# Fitting a minibinder to an Actinosynnema protein

A tryptophan on a loop was the most distinctive residue of this site on the target, a halobacterial output domain-containing protein from Actinosynnema. Beside it lay a face of strands bordered by acidic loops. The binder was a helical protein of 64 residues.

Target sequence: MPVLEGFTRTEDTPDWIRCWEREISGVPVYVVFTDDESESDVDEEFLTAILSDVDGVVAAARSAAEEHLGSDAFSEPSITLNPPDSMVVRFGECEVEGWGELGVGVDFTGFVVTGVTDFADAEDAEDAEAEHEGH

Starting binder: SEAEKIVNLYMKVGSRILLRKIRRKVVRMPGPKEVVEEILREAEKKDSRYRRLFEKAFKEVLSQ

Structure prediction before any mutation:
Amino acid sequence: MPVLEGFTRTEDTPDWIRCWEREISGVPVYVVFTDDESESDVDEEFLTAILSDVDGVVAAARSAAEEHLGSDAFSEPSITLNPPDSMVVRFGECEVEGWGELGVGVDFTGFVVTGVTDFADAEDAEDAEAEHEGH
Amino acid sequence: SEAEKIVNLYMKVGSRILLRKIRRKVVRMPGPKEVVEEILREAEKKDSRYRRLFEKAFKEVLSQ
Repeated sequence: MPVLEGFTRTEDTPDWIRCWEREISGVPVYVVFTDDESESDVDEEFLTAILSDVDGVVAAARSAAEEHLGSDAFSEPSITLNPPDSMVVRFGECEVEGWGELGVGVDFTGFVVTGVTDFADAEDAEDAEAEHEGH
Repeated sequence: SEAEKIVNLYMKVGSRILLRKIRRKVVRMPGPKEVVEEILREAEKKDSRYRRLFEKAFKEVLSQ
């Protein structure tokens, strides 16, 4: 509860997903849990750092996306934290030809960029499945 | 429906990690092919680009 102070529970989620949301500087911030995760899994210092500098997080993500794609034409940022210390900055609009039809994501572990993804590309989900499942 | 909730949430929050969590859960449900077909129908109603995404994400389930 205290770690998510100021967040509101997202309505109409599947029963096995809990999503909390808050808007800071016009940027939605989400924290997402599945059945096997709890609010105590959140790195409180990490979340606090994100919330205290949302604009800086978005700027870092935009720089990474620009380096990767050669454009800075990204808008509609949002941040999603997946406990304990992973986050994705999503840009919902992107003007790079052939890329980002559903948006562009910049993946972080802590504050270290680990990738730039096209949300329309399910092939990345296959690779990530191996990381999560341990198969 | 649960399929509509999955689609709505993903369209709102969509991330690579969330898609993996959805895939992991759905494949373990009773009748996973039927669940995926419902997800595809709900996605088509809202945004066919998301239907295409989910078709790719669940291609192994759909081919069974």

Nothing was measured in a laboratory; every structure and outcome here was computed.

In the starting model, binder helices 1 and 2 met around that tryptophan, the target's W16, while helix 4 lay against the target's E101 and L102. Each design made substitutions in the running best, initially the starting binder, and was compared with it.

## Design 1: I17M, K21L and L53M

In binder helix 2, I17 rested on the target's N82, while K21 touched target T34 and formed a salt bridge with E37. L53, in helix 4, lay against target L102 and A122. With all three replaced, predicted affinity stayed level, and the running best was kept.

M17 only grazed N82, L21 turned to target W16, and M53 touched target L102 and A120. New nonpolar contacts may have offset the lost salt bridge.

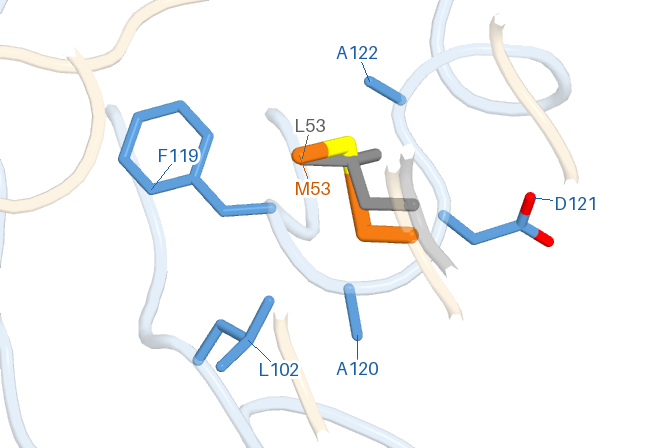
L53M near target L102, F119, A120 and A122, with the old side chain gray, the new one orange and target residues blue. Throughout, dashed lines are the polar contacts of just the one model drawn; only those that persist from model to model count as bonds in the text.

## Design 2: R20Y and K25R

Both positions lay in helix 2. R20 touched the target's A125, and K25 lay against target W16 while pairing with D35. Carrying R20Y and K25R, the binder was predicted to be no different in strength, and neither was retained.

Y20 found no lasting partner. R25 reproduced both lysine contacts, as might be expected of another long, positive side chain.

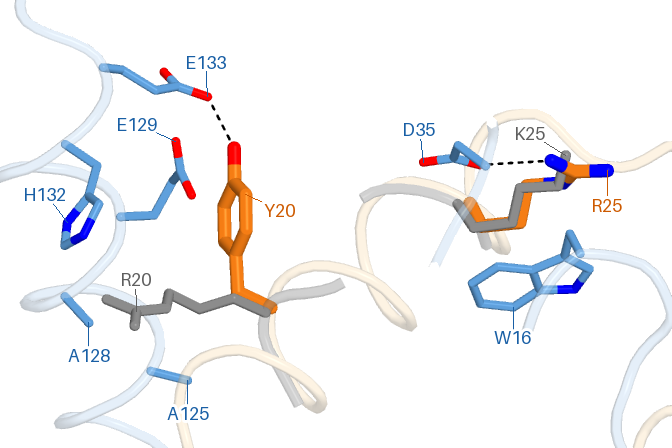
R20Y and K25R with target W16, D35, A125 and E129.

## Design 3: E60K

E60, in helix 4, had no consistent contact with the target. The computed verdict on reversing its charge was neutral, so the running best stood.

K60 was equally unengaged. Even against an acidic target, added positive charge apparently did little without a partner.

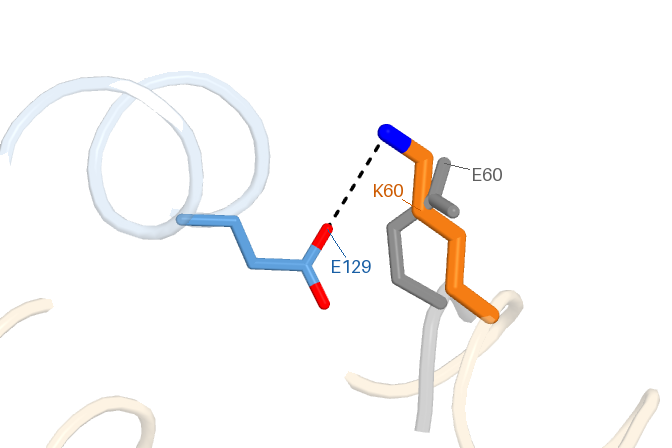
E60K with target E129.

## Design 4: I22L and K59R

I22, in helix 2, rested on the target's W16, whereas K59, in helix 4, made no regular contact. The pair received a neutral prediction and was set aside.

L22 still met W16, and R59 remained free. Elsewhere, binder R23 gained a salt bridge to target E126. Leucine, the same size as isoleucine, seemed an adequate substitute beside the tryptophan.

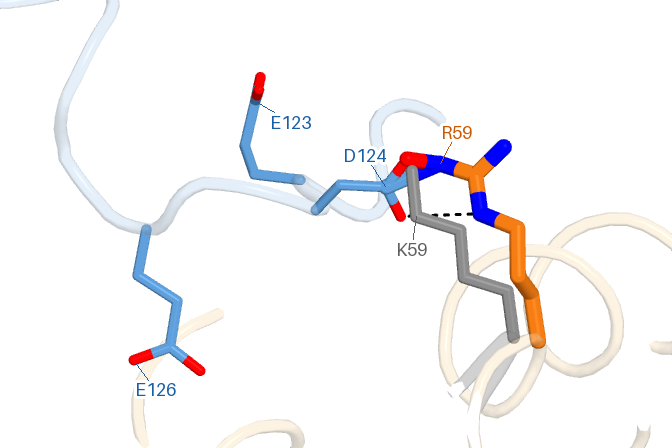
K59R with target E123, D124 and E126.

## Design 5: R24Y

R24, in helix 2, had no stable partner on the target. In the modelled complex, R24Y bound about as favorably as the running best and was not adopted.

The tyrosine found no partner either, which probably left the interface much as before.

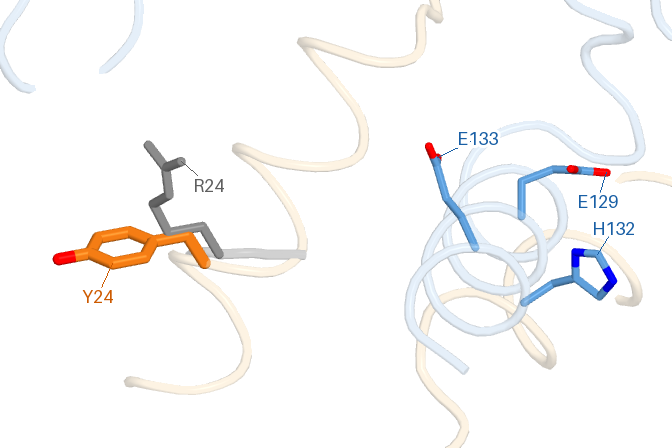
R24Y with target E129, H132 and E133.

## Design 6: R20K

This substitution shortened the helix 2 arginine that touched the target's A125, while preserving its charge. Introduced into the running best, R20K produced no net change in predicted binding and was not kept.

K20 merely brushed target E129. Together with design 2, this suggested that the A125 contact contributed little.

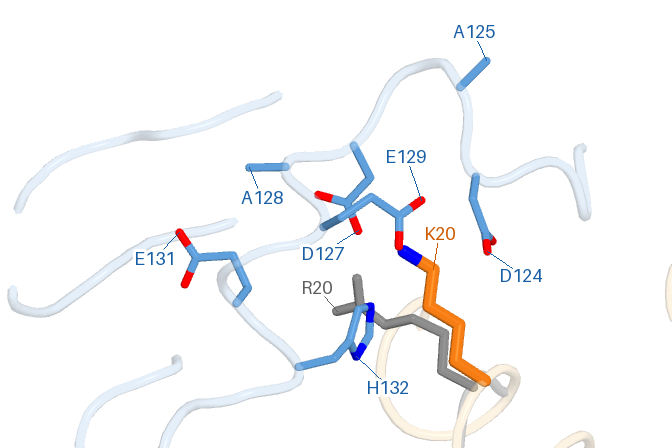
R20K with target D124, A125, A128 and E129.

## Design 7: R20K and R23L

In helix 2, R20 touched the target's A125, and R23 just reached target E126. Predicted affinity fell for the double variant, which was discarded.

Neither new residue held a contact, and the binder shifted. Its R49 and R52 lost their polar links to target E101, and its L53 left target L102. Because R20K alone had been neutral, R23L was the likely cause, alone or in combination, although its faint original contact did not explain the movement.

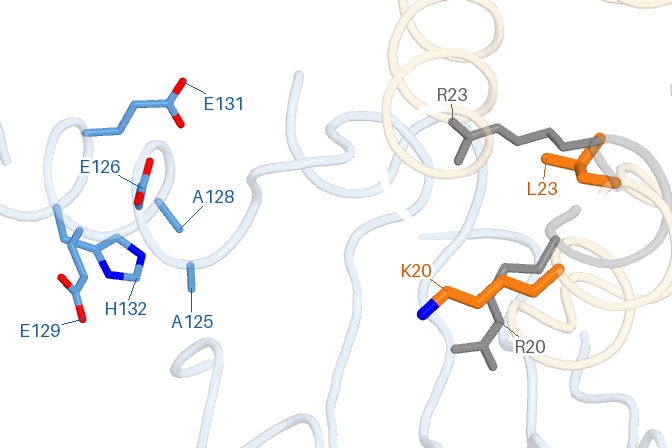
R20K and R23L with target A125, E126 and E129.

## Design 8: L18Y

L18, in helix 2, lightly touched the target's I17 and V32. Carrying L18Y, the binder was predicted to be weaker, so leucine stayed.

Y18 pressed more firmly on target I17, while binder E2 came close to the like-charged target D15. The larger, more polar side chain may have disturbed how the helices sat on the target.

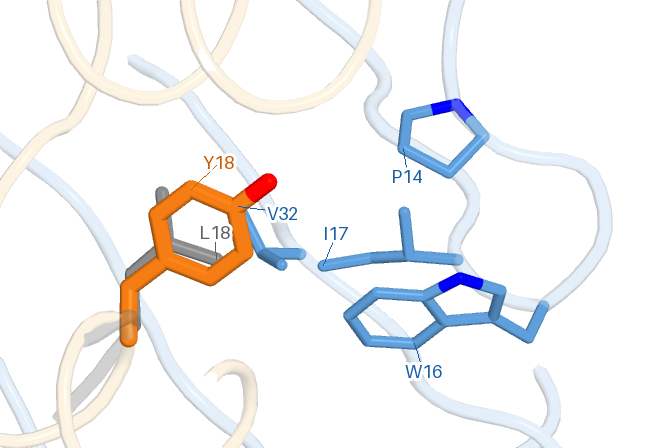
L18Y with target P14, W16, I17 and V32.

## Design 9: R16K

R16, early in helix 2, formed a salt bridge with the target's D107 and touched T117. The predicted verdict on R16K was neutral, and the running best was unchanged.

Lysine preserved both contacts, suggesting that neither required arginine's guanidinium group.

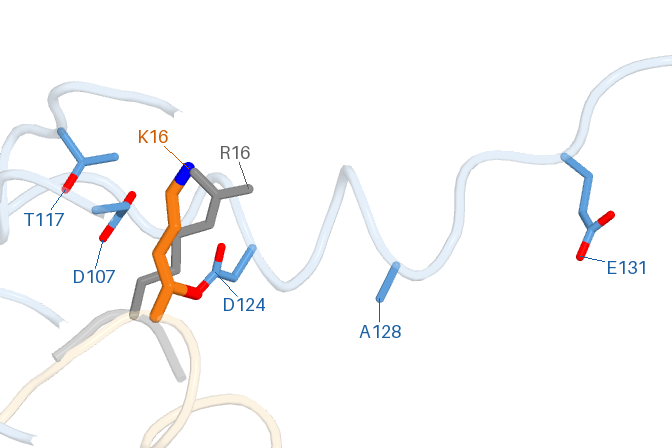
R16K with target D107, T117 and D124.

## Design 10: E2L, I6L and R20N

In helix 1, E2 hydrogen-bonded to the target's W16, and I6 lay against target P14 and W16. R20, in helix 2, touched target A125. Together the substitutions were computed to be neutral and were not carried forward.

L2 exchanged the hydrogen bond for contact with P14, L6 kept both partners, and N20 skimmed target A125 and E126. The hydrogen bond therefore appeared replaceable.

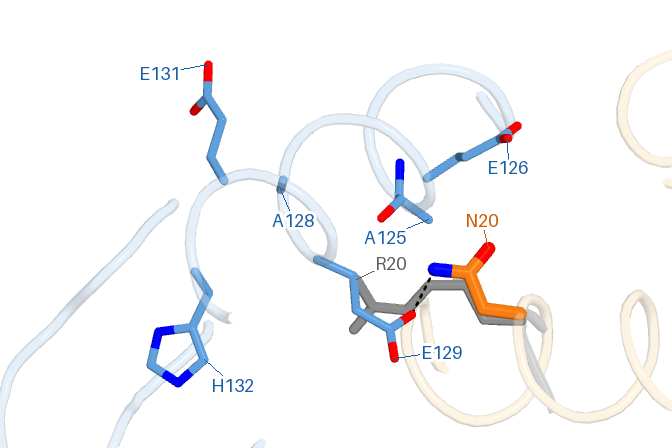
R20N with target A125, E126 and E129.

## Design 11: Y10I

Y10, in helix 1, made only glancing contact with the target's R90 and F119. In the modelled complex, Y10I bound more favorably and became the running best.

I10 settled against F119, as did binder R16 and L19, and binder I22 gained contact with target I17. The smaller, branched side chain probably allowed a closer nonpolar fit around the phenylalanine ring.

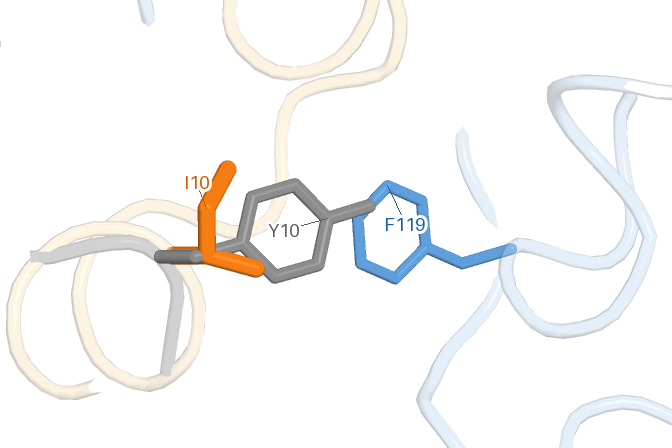
Y10I with target F119.

## Design 12: V27S and K59R

V27, in helix 2, had no persistent target contact, while K59, in helix 4, now formed a salt bridge with the target's D124. Introduced together, V27S and K59R produced a gain in predicted binding, and both were carried forward.

S27 remained out of contact, and R59 scarcely reached D124. Elsewhere, binder I17 gained target T80 and M87, and binder K21 hydrogen-bonded to target N82. The substituted residues' own contacts did not explain the gain. K59R had appeared in neutral design 4, but in a different background, so neither substitution could be credited alone.

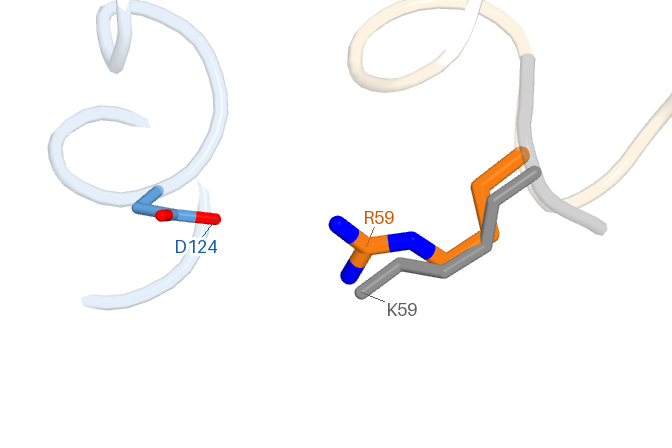
K59R with target D124.

## Design 13: L53R

L53, in helix 4, now lay among the target's L102, F119 and A120. For L53R, predicted affinity fell, and leucine was retained.

R53 kept L102 and formed salt bridges with target E101 and D118, but gave up F119 and A120. Hydrogen bonds from binder G14, K21 and R49 also disappeared. Since methionine had been tolerated in design 1, the position probably favored nonpolar packing over ion pairs.

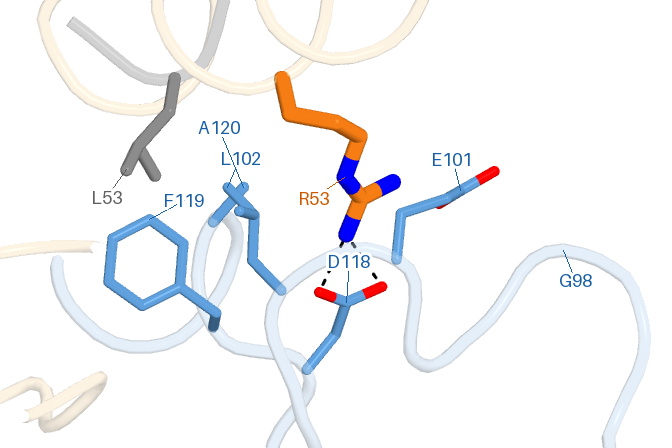
L53R with target E101, L102, D118, F119 and A120.

## Design 14: I22F and A57L

I22, in helix 2, lay against the target's W16 and I17, while A57, in helix 4, grazed target E123. Carrying both enlargements, the binder was predicted to be much weaker, and the pair was dropped.

F22 kept both partners, and L57 reached target L102, F119 and A120. However, binder S15 left target T80, and binder K21 lost its hydrogen bond to target N82. Extra bulk at either position may have pushed the binder off its fit along the strands.

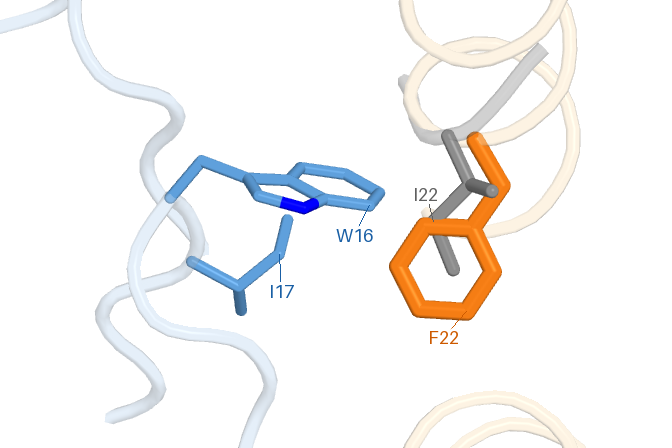
I22F with target W16 and I17.

## Design 15: L18E and L19E

These leucines were neighbors in helix 2. L18 lightly touched the target's I17 and V32, and L19 rested on target F119. The computed verdict on the two glutamates was strongly unfavorable, and both leucines stayed.

E18 touched V32 and hydrogen-bonded to target N82, but E19 almost lost F119. The backbone hydrogen bond from binder G14 to target R90 also broke. Placing two negative charges against nonpolar groups on an acidic protein was probably costly, though their separate effects were unknown.

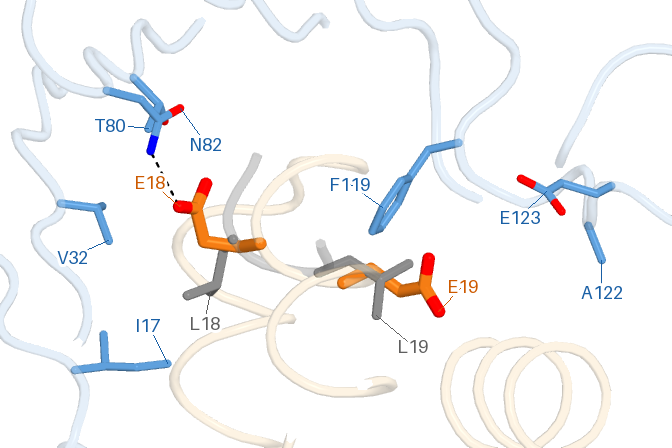
L18E and L19E with target I17, V32, N82 and F119.

## Design 16: E2A, K5M and R16S

In helix 1, E2 touched and hydrogen-bonded to the target's W16, and K5 lay along target D12, T13 and P14. R16, in helix 2, paired with target D107 and touched F119. The prediction for the three substitutions was a gain, making this the running best.

A2 just reached P14, M5 kept all three lysine contacts, and S16 only brushed target V88, D107, F119 and A122. Binder I6 gained contact with P14, and binder K25 with target T34. Smaller or less polar side chains may have eased the fit, but no substitution was isolated. The D107 salt bridge appeared dispensable.

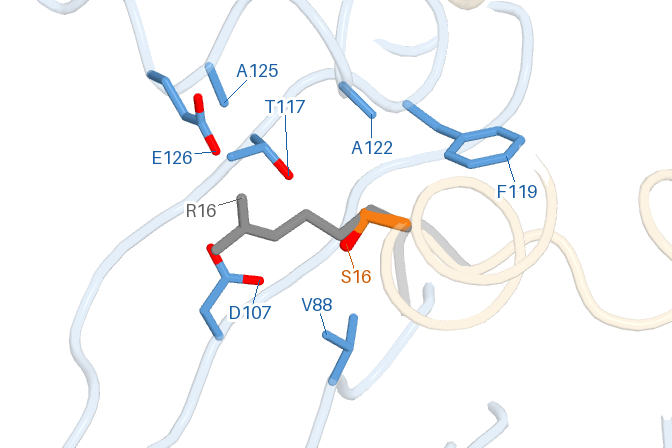
R16S with target V88, D107, F119 and A122.

## Design 17: I22W

This substitution put the largest aromatic side chain where helix 2 met the target's W16 and I17. In the modelled complex, I22W bound far less favorably and was rejected.

W22 touched only W16. The binder's own I17 lost target T80 and M87, and binder K21 lost target V32. The ring probably wedged helix 2 away from the strands, consistent with the tolerance of leucine in design 4 and the loss accompanying phenylalanine in design 14.

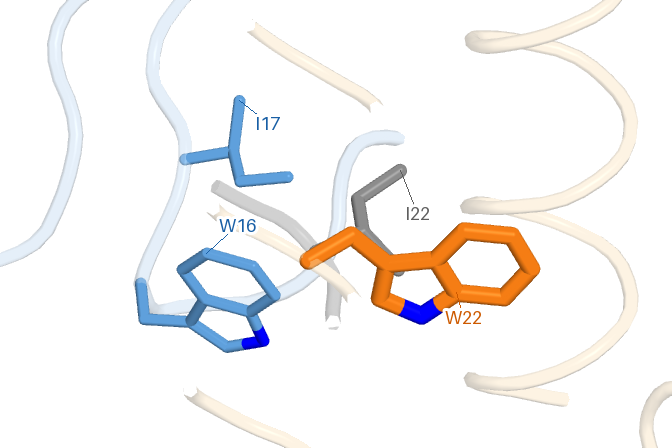
I22W with target W16 and I17.

## Design 18: S15N

S15, in the loop between helices 1 and 2, rested on the target's T80. Introduced into the running best, S15N produced a loss in predicted binding and was not kept.

N15 hydrogen-bonded to T80 and added contact with target V88, while binder K25 lost target T34. These contacts did not clearly explain the loss, though the turn may have accommodated serine more easily.

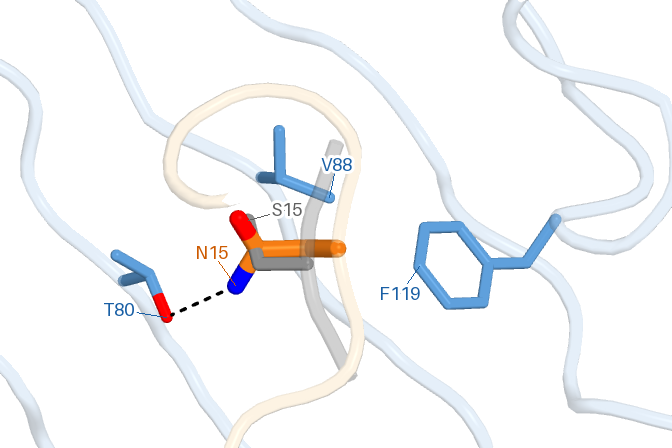
S15N with target T80, V88 and F119.

## What the target wants from a binder

Design 16 was the overall best, carrying E2A, K5M, Y10I, R16S, V27S and K59R. It was predicted to bind far better than the starting binder, with a confidently modelled interface.

Final binder: SAAEMIVNLIMKVGSSILLRKIRRKVSRMPGPKEVVEEILREAEKKDSRYRRLFEKAFREVLSQ

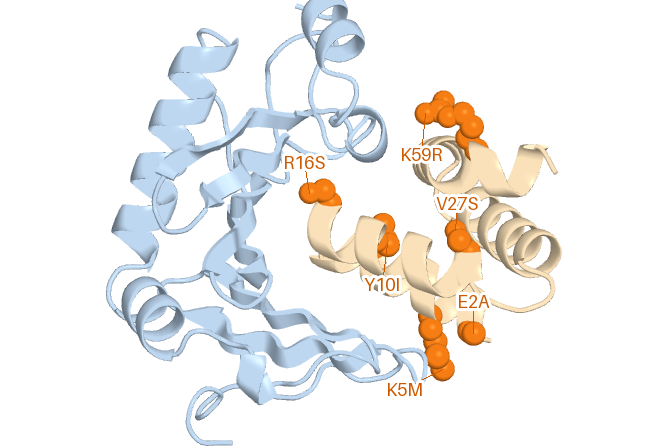
The whole final complex, with the target pale blue, the binder pale orange and side chains that differ from the start as orange spheres.

The predictions favored moderately sized nonpolar side chains around the target's aromatic residues. Binder I6, I22, V26 and M29 surrounded target W16, while binder I10, L19 and L53 met target F119. Between these patches, binder I17 lay on target T80, N82, M87 and V88, and a compact turn at binder G14 and S15 met target R90 and T80.

Positive side chains suited the acidic rim in the final model: binder K12, K21, R24, K25 and K56 paired with target E21, E37, D36, D35 and D121, respectively. Binder R49 hydrogen-bonded to the backbone of target E101. Most of these contacts were never tested singly.

The predictions argued against large aromatics at binder positions 18 and 22, paired glutamates at 18 and 19, arginine at 53 and asparagine at 15, and more tentatively against leucine at 23. They favored close nonpolar fit over added salt bridges or hydrogen bonds that came at the expense of existing contacts.